# A nanobody against the helical face of an Azospirillaceae antitoxin domain

The binder covered a mostly helical surface of an Antitoxin Xre/MbcA/ParS-like toxin-binding domain-containing protein from Azospirillaceae, where aspartates and an arginine lay among exposed phenylalanines and methionines. All structures and outcomes here came from computational prediction and may differ from real binding.

Target sequence: MLDFNAMLDSDAAFDRAVEVLGTVERAMDWMQCKDSALGARPRDLVNTGDGLAQVLHCLRRIELDQRV

Starting nanobody: QVQLVESGGGLVQAGDSLRLSCAASGRTLTLYRMAWFRQAPGKEREFVAAINWVNDGTYYADSVRGRFTISKDNAKNTVNLRMNSLKSEDTAIYYCAASLRPRGRLGLEPSGYDYWGQGTQVTVSS

Folding the sequences together gives this model.
Amino acid sequence: MLDFNAMLDSDAAFDRAVEVLGTVERAMDWMQCKDSALGARPRDLVNTGDGLAQVLHCLRRIELDQRV
Amino acid sequence: QVQLVESGGGLVQAGDSLRLSCAASGRTLTLYRMAWFRQAPGKEREFVAAINWVNDGTYYADSVRGRFTISKDNAKNTVNLRMNSLKSEDTAIYYCAASLRPRGRLGLEPSGYDYWGQGTQVTVSS
Repeated sequence: MLDFNAMLDSDAAFDRAVEVLGTVERAMDWMQCKDSALGARPRDLVNTGDGLAQVLHCLRRIELDQRV
Repeated sequence: QVQLVESGGGLVQAGDSLRLSCAASGRTLTLYRMAWFRQAPGKEREFVAAINWVNDGTYYADSVRGRFTISKDNAKNTVNLRMNSLKSEDTAIYYCAASLRPRGRLGLEPSGYDYWGQGTQVTVSS
């Protein structure tokens, strides 16, 4: 069941990415490419101890930067 | 629209191996998760295995862990289920399913999937 909990974490991160970036395609692209602020690909962080929080924090900052 | 077509089912003996394939077509660039479910006569459709497209994460029902392997081929938009050490309890119609979005805990439930294949019969004789 540890594998399913890791799947839930990646699901949560992806849902936030879709919400923040606007489309599934943009979210998939973002998850698979190295992000300069994270220093890693989000797909590689979401199933690590601190990595999920880092990914979600990064998305929150992106969301706030979009507000005008 | 996504269309799913299963293949590879058949009649085998206990202890044998079998490989199922699911070919996805249509707007497959938006696929998020693909899964296998199965339905034995008189039972509800049950989760077998899933794979996430974005990070290749996999997970399995406890009853098949260690015996079944889900994998994908991005170039062909296919998902495979290799079934080893088959038992009579594995006899069922196997369905390929796909979701365009994360579904959380519904990822273990049929209601968490948007597209379904027609199914392929696997029969394991003792």

Numbering is sequential along each chain, with no antibody scheme applied. Mutations always refer to the binder, and each variant was compared with the baseline, the best design up to that point.

At the start, binder Y32, R33 and P102 gathered around target D11, while Y59, R105 and L108 lay against target F4. Binder D56 formed a salt bridge with target R43, and framework R65 formed another with target D3.

## CDR1 and CDR3 around target D11

The first variant was L29→V/R103→K. L29 in CDR1 grazed target M28, and R103 in CDR3 grazed target D11. Following these mutations, predicted binding was essentially unaltered, and the baseline stayed. V29 had no stable contact, K103 still brushed target D11, and binder V54 lost a backbone hydrogen bond to target R43. Conservative swaps at such marginal contacts probably mattered little.

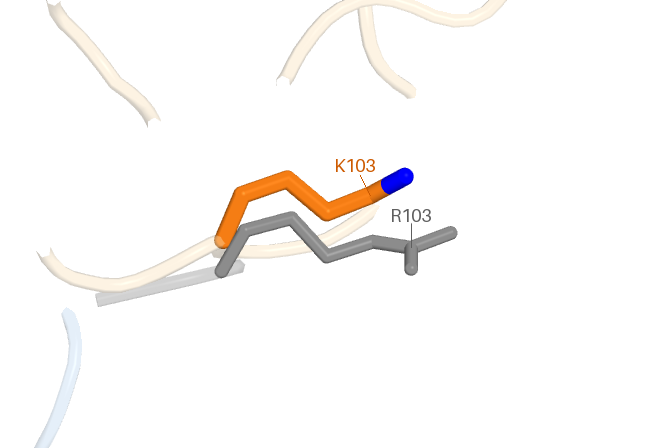
R103→K, with no target residue near enough to draw; close-ups show old side chains in gray, new ones in orange and target residues in blue. In every panel, a dashed line is a polar contact in that particular model; the description keeps to bonds found in a majority of the models.

T30→I/R33→Y altered CDR1, where T30 skimmed target V24 and M28, and R33 rested on target M7 and formed a salt bridge with D11. The change seemed to hurt predicted binding badly, leaving no reliable pose. Tyrosine cannot supply the charge that paired with the aspartate, a plausible cause, though T30→I may have contributed.

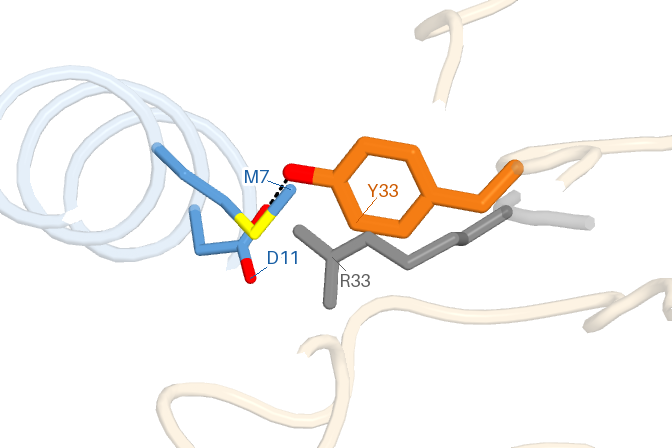
R33→Y with target M7 and D11.

Next, G57→D/R101→Q was examined. G57 in CDR2 had no lasting contact, and R101 in CDR3 lightly touched target V18 and V24. Predicted binding was diminished, and the complex could not be placed with confidence. The sparse original contacts did not explain this, although a more negative binder might suit this acidic helix poorly.

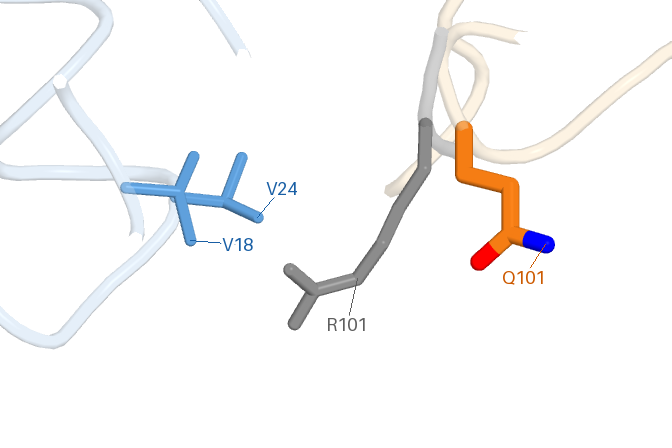
R101→Q with target V18 and V24.

Y32→W/R33→Y/T58→E/P102→L replaced the main partners of target D11. Y32 hydrogen-bonded to it and lay against target F14, R33 supplied the salt bridge, and P102 sat on target D11, F14 and D15. T58 had no regular partner. Afterwards, predicted binding was greatly reduced, with no dependable pose. Disturbing so much around one aspartate was a likely cause, but no single mutation could be blamed.

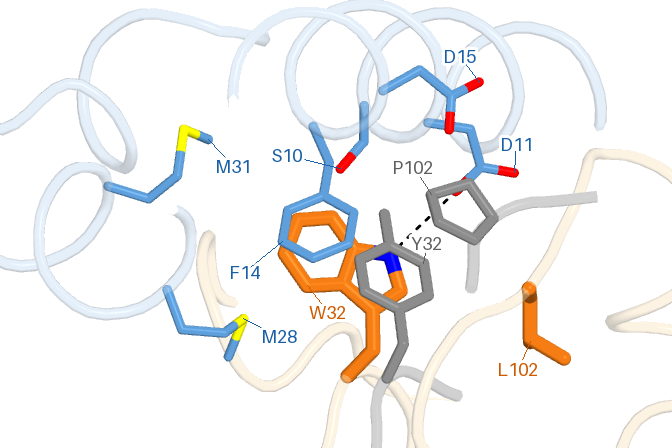
Y32→W and P102→L with target S10, D11, F14, D15, M28 and M31.

## CDR3 beside target F4

In L106→T/L108→I, the first leucine made no consistent contact and the second leaned on target F4. The change seemed to help in the prediction, and both mutations entered the baseline. T106 remained off the target, and I108 kept the F4 contact. Elsewhere, the backbones of binder R103 and G104 gained hydrogen bonds to target D15, and Y32 gained one to the backbone of target D11. The benefit may therefore have come indirectly, from how CDR3 settled.

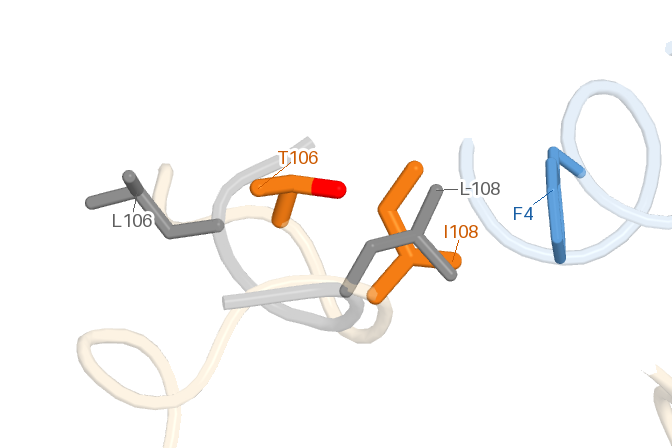
L108→I and L106→T with target F4.

## CDR2 and the loops around target F14

N55→F/G57→N was examined in CDR2. N55 hydrogen-bonded to target N47, while G57 had no stable partner. Predicted binding was enhanced, and the pair was carried forward. F55 nestled against target S10, F14, M31, R43 and V46, with a backbone hydrogen bond to R43. N57 touched target L2 and hydrogen-bonded to S10, although binder Y32 lost some contacts with target S10 and D11. Covering a largely nonpolar patch with a ring, with a polar contact beside it, probably outweighed the losses.

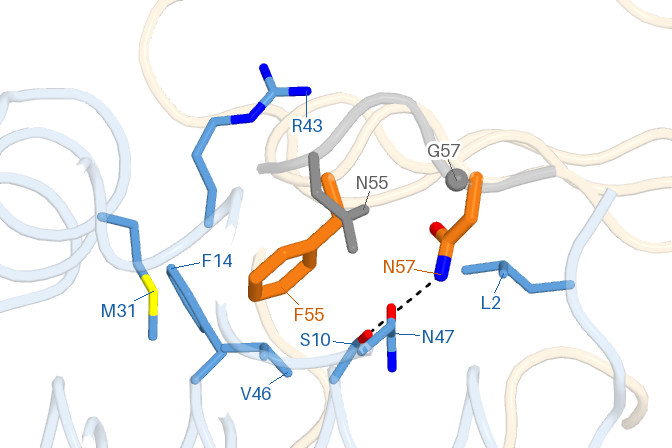
N55→F and G57→N with target L2, S10, F14, M31, R43, V46 and N47.

Y32→W/Y59→F exchanged aromatics in CDR1 and CDR2. Y32 hydrogen-bonded to target D11 and touched F14, and Y59 covered target D3 and F4. Following the swap, predicted binding fell sharply. W32 kept the hydrogen bond and lay against target S10, F14 and M28, while F59 touched target D3, A6 and M7 but left F4. Binder V54 lost its packing on target F14 and M31, suggesting that the larger indole may have displaced its neighbours.

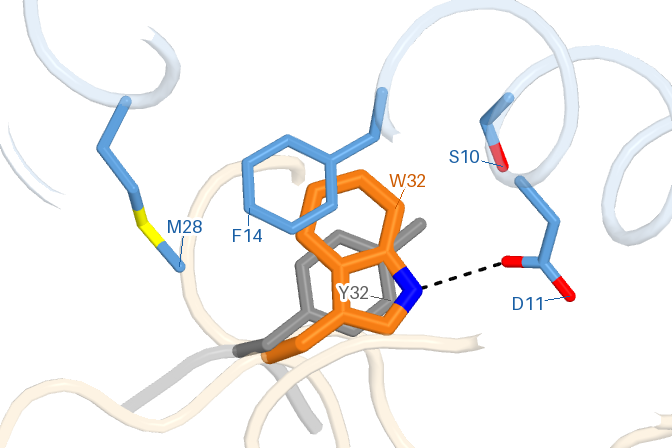
Y32→W with target S10, D11, F14 and M28.

L29→S/F55→N replaced a leucine that grazed target M28 and the ring lying amid target F14, M31 and V46. The change seemed very damaging to predicted binding, and no trustworthy pose emerged. Asparagine, although the original residue, presumably could not cover that patch as phenylalanine had.

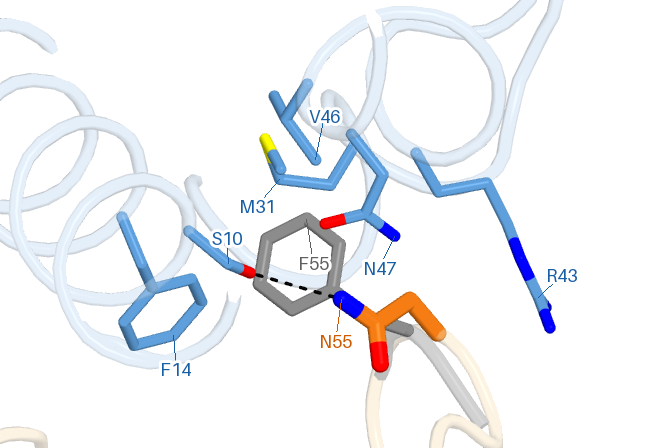
F55→N with target S10, F14, M31, R43, V46 and N47.

R101→Y/P102→G was examined in CDR3. In this baseline R101 formed a salt bridge with target D15 and lay along V18 and V24, while P102 sat on target D11, F14 and D15. Predicted binding was severely diminished, without a credible pose. Losing the charge pair may have been costly, and glycine may have loosened the loop.

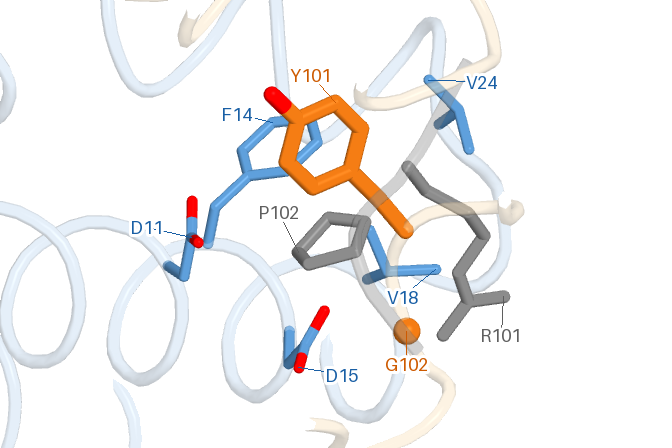
R101→Y and P102→G with target D11, F14, D15, V18 and V24.

L31→V/F55→E shortened a CDR1 residue that brushed target M28 and replaced the ring on the target's F14 patch. Following this, predicted binding was much reduced. V31 still brushed target M28. E55 hydrogen-bonded to target S10 and touched R43 without forming a salt bridge, but no longer reached F14, M31 or V46. A polar contact was apparently a poor trade for nonpolar coverage.

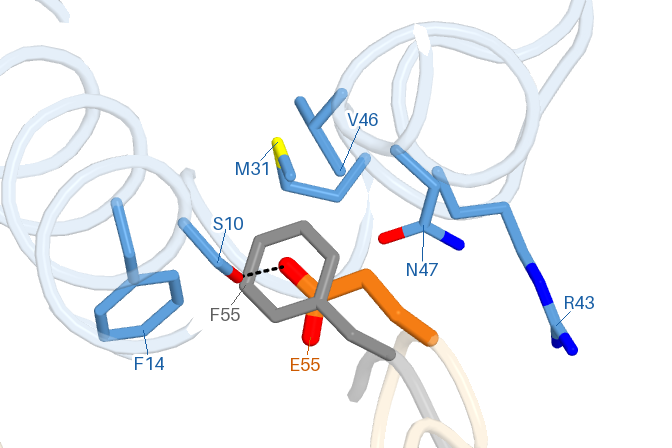
F55→E with target S10, F14, M31, R43, V46 and N47.

F55→S/R101→P/G107→I/I108→Y spanned CDR2 and CDR3. F55 covered the nonpolar patch, R101 paired with target D15, G107 skimmed target M7, and I108 rested on target F4. The change seemed to hurt greatly, and the prediction gave no settled pose. Losing both the ring and the salt bridge could account for this, as could proline and added bulk distorting CDR3.

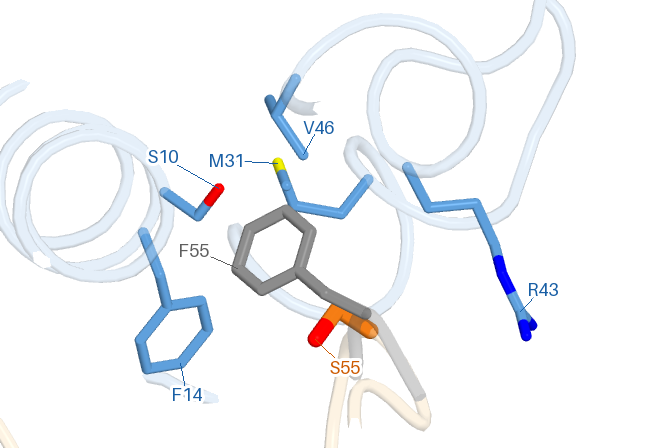
F55→S with target S10, F14, M31, R43 and V46.

## The target's N-terminal end and the flanking loops

Y59→V/P102→K was examined next. Y59 lay over target D3 and F4, and P102 over target D11, F14 and D15. Predicted binding was strongly diminished. V59 kept both contacts and added target M7, but K102 found no lasting partner despite the nearby aspartates. Binder F55 lost its backbone hydrogen bond to target R43, and binder K72 came close to that same positive residue. The fit may have shifted enough to introduce repulsion.

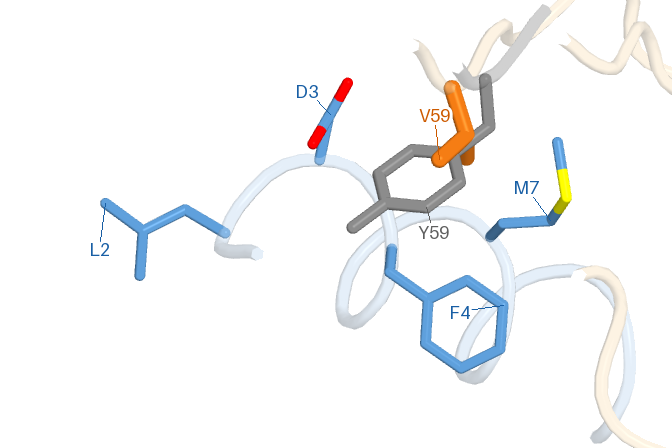
Y59→V with target L2, D3, F4 and M7.

N52→T/T58→N changed CDR2 residues that only grazed target D11 and L2, respectively. Following these mutations, predicted binding was reduced. T52 had no stable contact, and N58 brushed target D3. Binder N57 gained a hydrogen bond to target N47, while F55 lost its backbone bond to target R43. These peripheral residues may have helped position the loop, though the contacts offered no clear explanation.

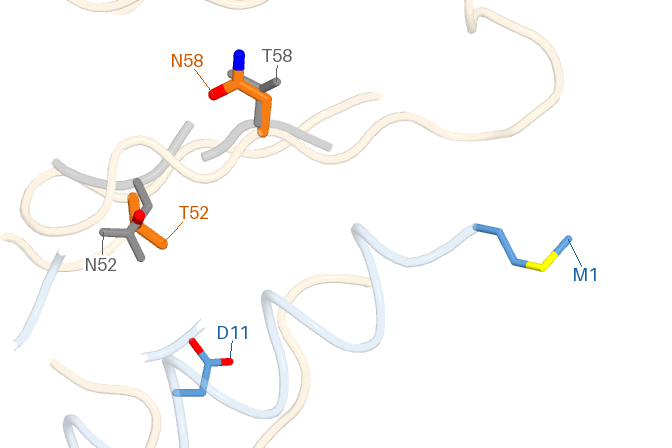
T58→N and N52→T with target M1 and D11.

## CDR2 and CDR3 across the central helices

In V54→W/R101→D/P102→R/G107→D, the valine had fitted against target F14, M28 and M31, with a backbone hydrogen bond to R43. R101 paired with target D15, P102 lay on target D11, F14 and D15, and G107 grazed target M7. The change seemed to hurt predicted binding severely, and the pose became uncertain. D101 would be expected to repel target D15, and tryptophan may have crowded the valine's site.

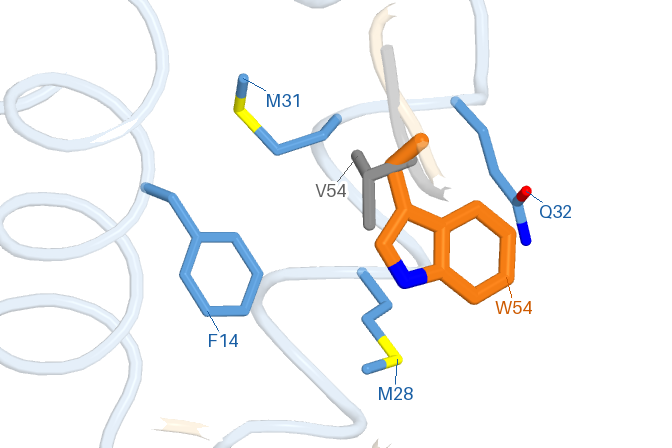
V54→W with target F14, M28, M31 and Q32.

L29→S/W53→M/P102→S/I108→L was then examined. L29 brushed target M28, W53 had no consistent contact, P102 sat on target D11, F14 and D15, and I108 touched target F4. Predicted binding was enhanced, and all four mutations joined the baseline.

S29 still brushed target M28, neither M53 nor S102 held a contact, and the restored L108 reached target M7 as well as F4. Binder R101 now lay against target D11 and F14, and N57 gained a hydrogen bond to the backbone of target A6, though F55 lost its backbone bond to target R43. Serine may have let R101 take over surface vacated by proline, but the credit could not be divided. The result also suggested that F55→N had been the main problem in L29→S/F55→N.

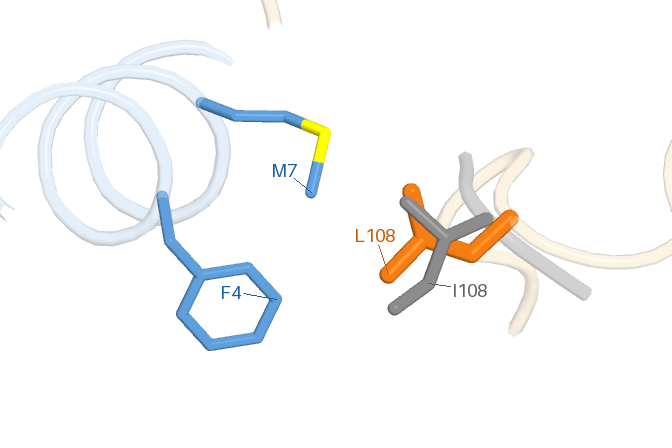
I108→L with target F4 and M7.

L31→D/F55→E placed acids where L31 had skimmed target M28 and F55 had covered the target's F14 patch. Following these mutations, predicted binding dropped steeply, with no reliable pose. As with the other polar replacements of F55, losing nonpolar coverage was the likeliest reason.

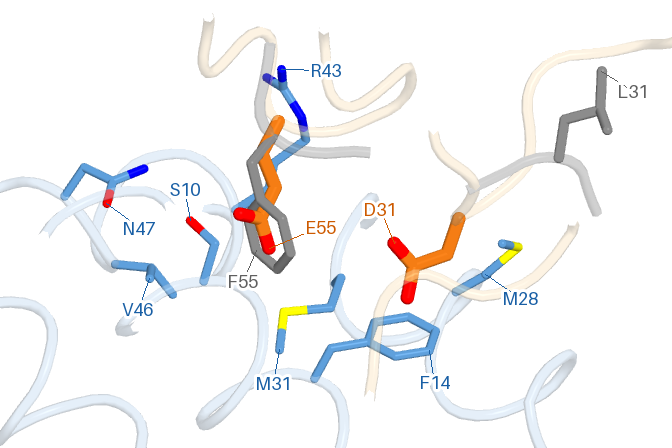
F55→E and L31→D, laid onto the baseline's pose, with target S10, F14, M28, M31, R43, V46 and N47.

Y32→L/N57→G/R101→T/R103→L involved all three CDRs. Y32 hydrogen-bonded to target D11, N57 hydrogen-bonded to target A6 and S10, and R101 and R103 formed salt bridges with target D15 and E19, respectively. The change seemed to hurt predicted binding greatly, and no convincing pose remained. Stripping so many polar partners from one helix probably left it poorly matched.

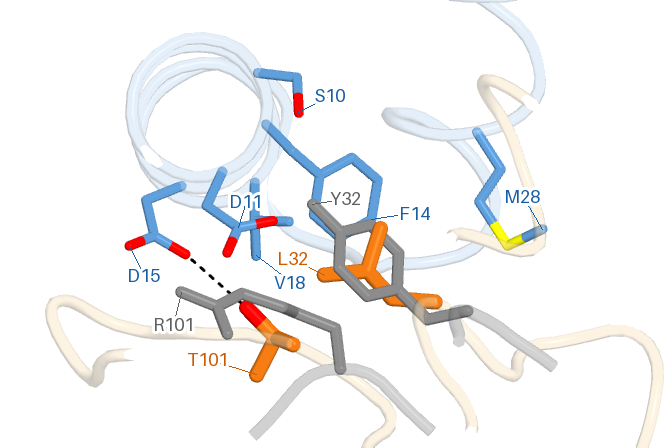
Y32→L and R101→T with target S10, D11, F14, D15, V18 and M28.

## What the predictions favor on this surface

The best design carried L29→S/W53→M/N55→F/G57→N/P102→S/L106→T, with position 108 back at leucine. It was predicted to bind far better than the start, and its interface was modelled with confidence.

Final nanobody: QVQLVESGGGLVQAGDSLRLSCAASGRTSTLYRMAWFRQAPGKEREFVAAINMVFDNTYYADSVRGRFTISKDNAKNTVNLRMNSLKSEDTAIYYCAASLRSRGRTGLEPSGYDYWGQGTQVTVSS

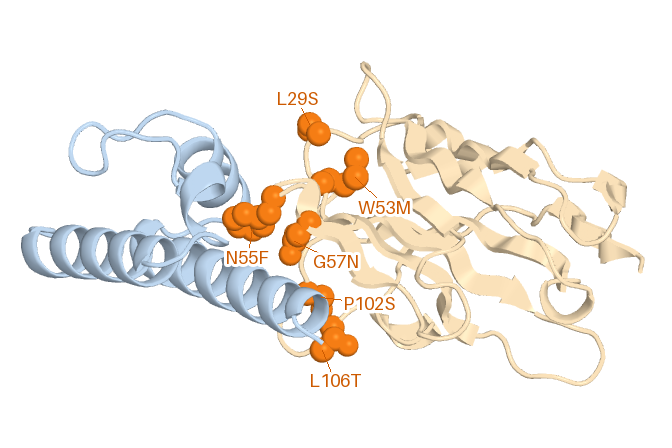
The final complex, with the target in pale blue, the binder in pale orange and side chains that differ from the start as orange spheres.

The predictions favored a nonpolar centre: an aromatic ring at binder position 55 against target F14, M31 and V46, with compact V54 beside it on target M28 and M31. A second patch, target F4 and M7, suited binder Y59 and an aliphatic residue at 108.

Around these they favored complementary charges, with binder R33, R65, R101 and R103 facing target D11, D3, D15 and E19, respectively, and binder D56 facing target R43. Binder Y32 and N57 added hydrogen bonds along the acidic helix. Position 102 accommodated serine, although variants with leucine, glycine, lysine or arginine there fared poorly.

Since mutations always came in groups, these preferences remain inferences. The predictions argued against polar or acidic replacements for binder F55, removal of R33 or R101, and tryptophan at binder positions 32 or 54.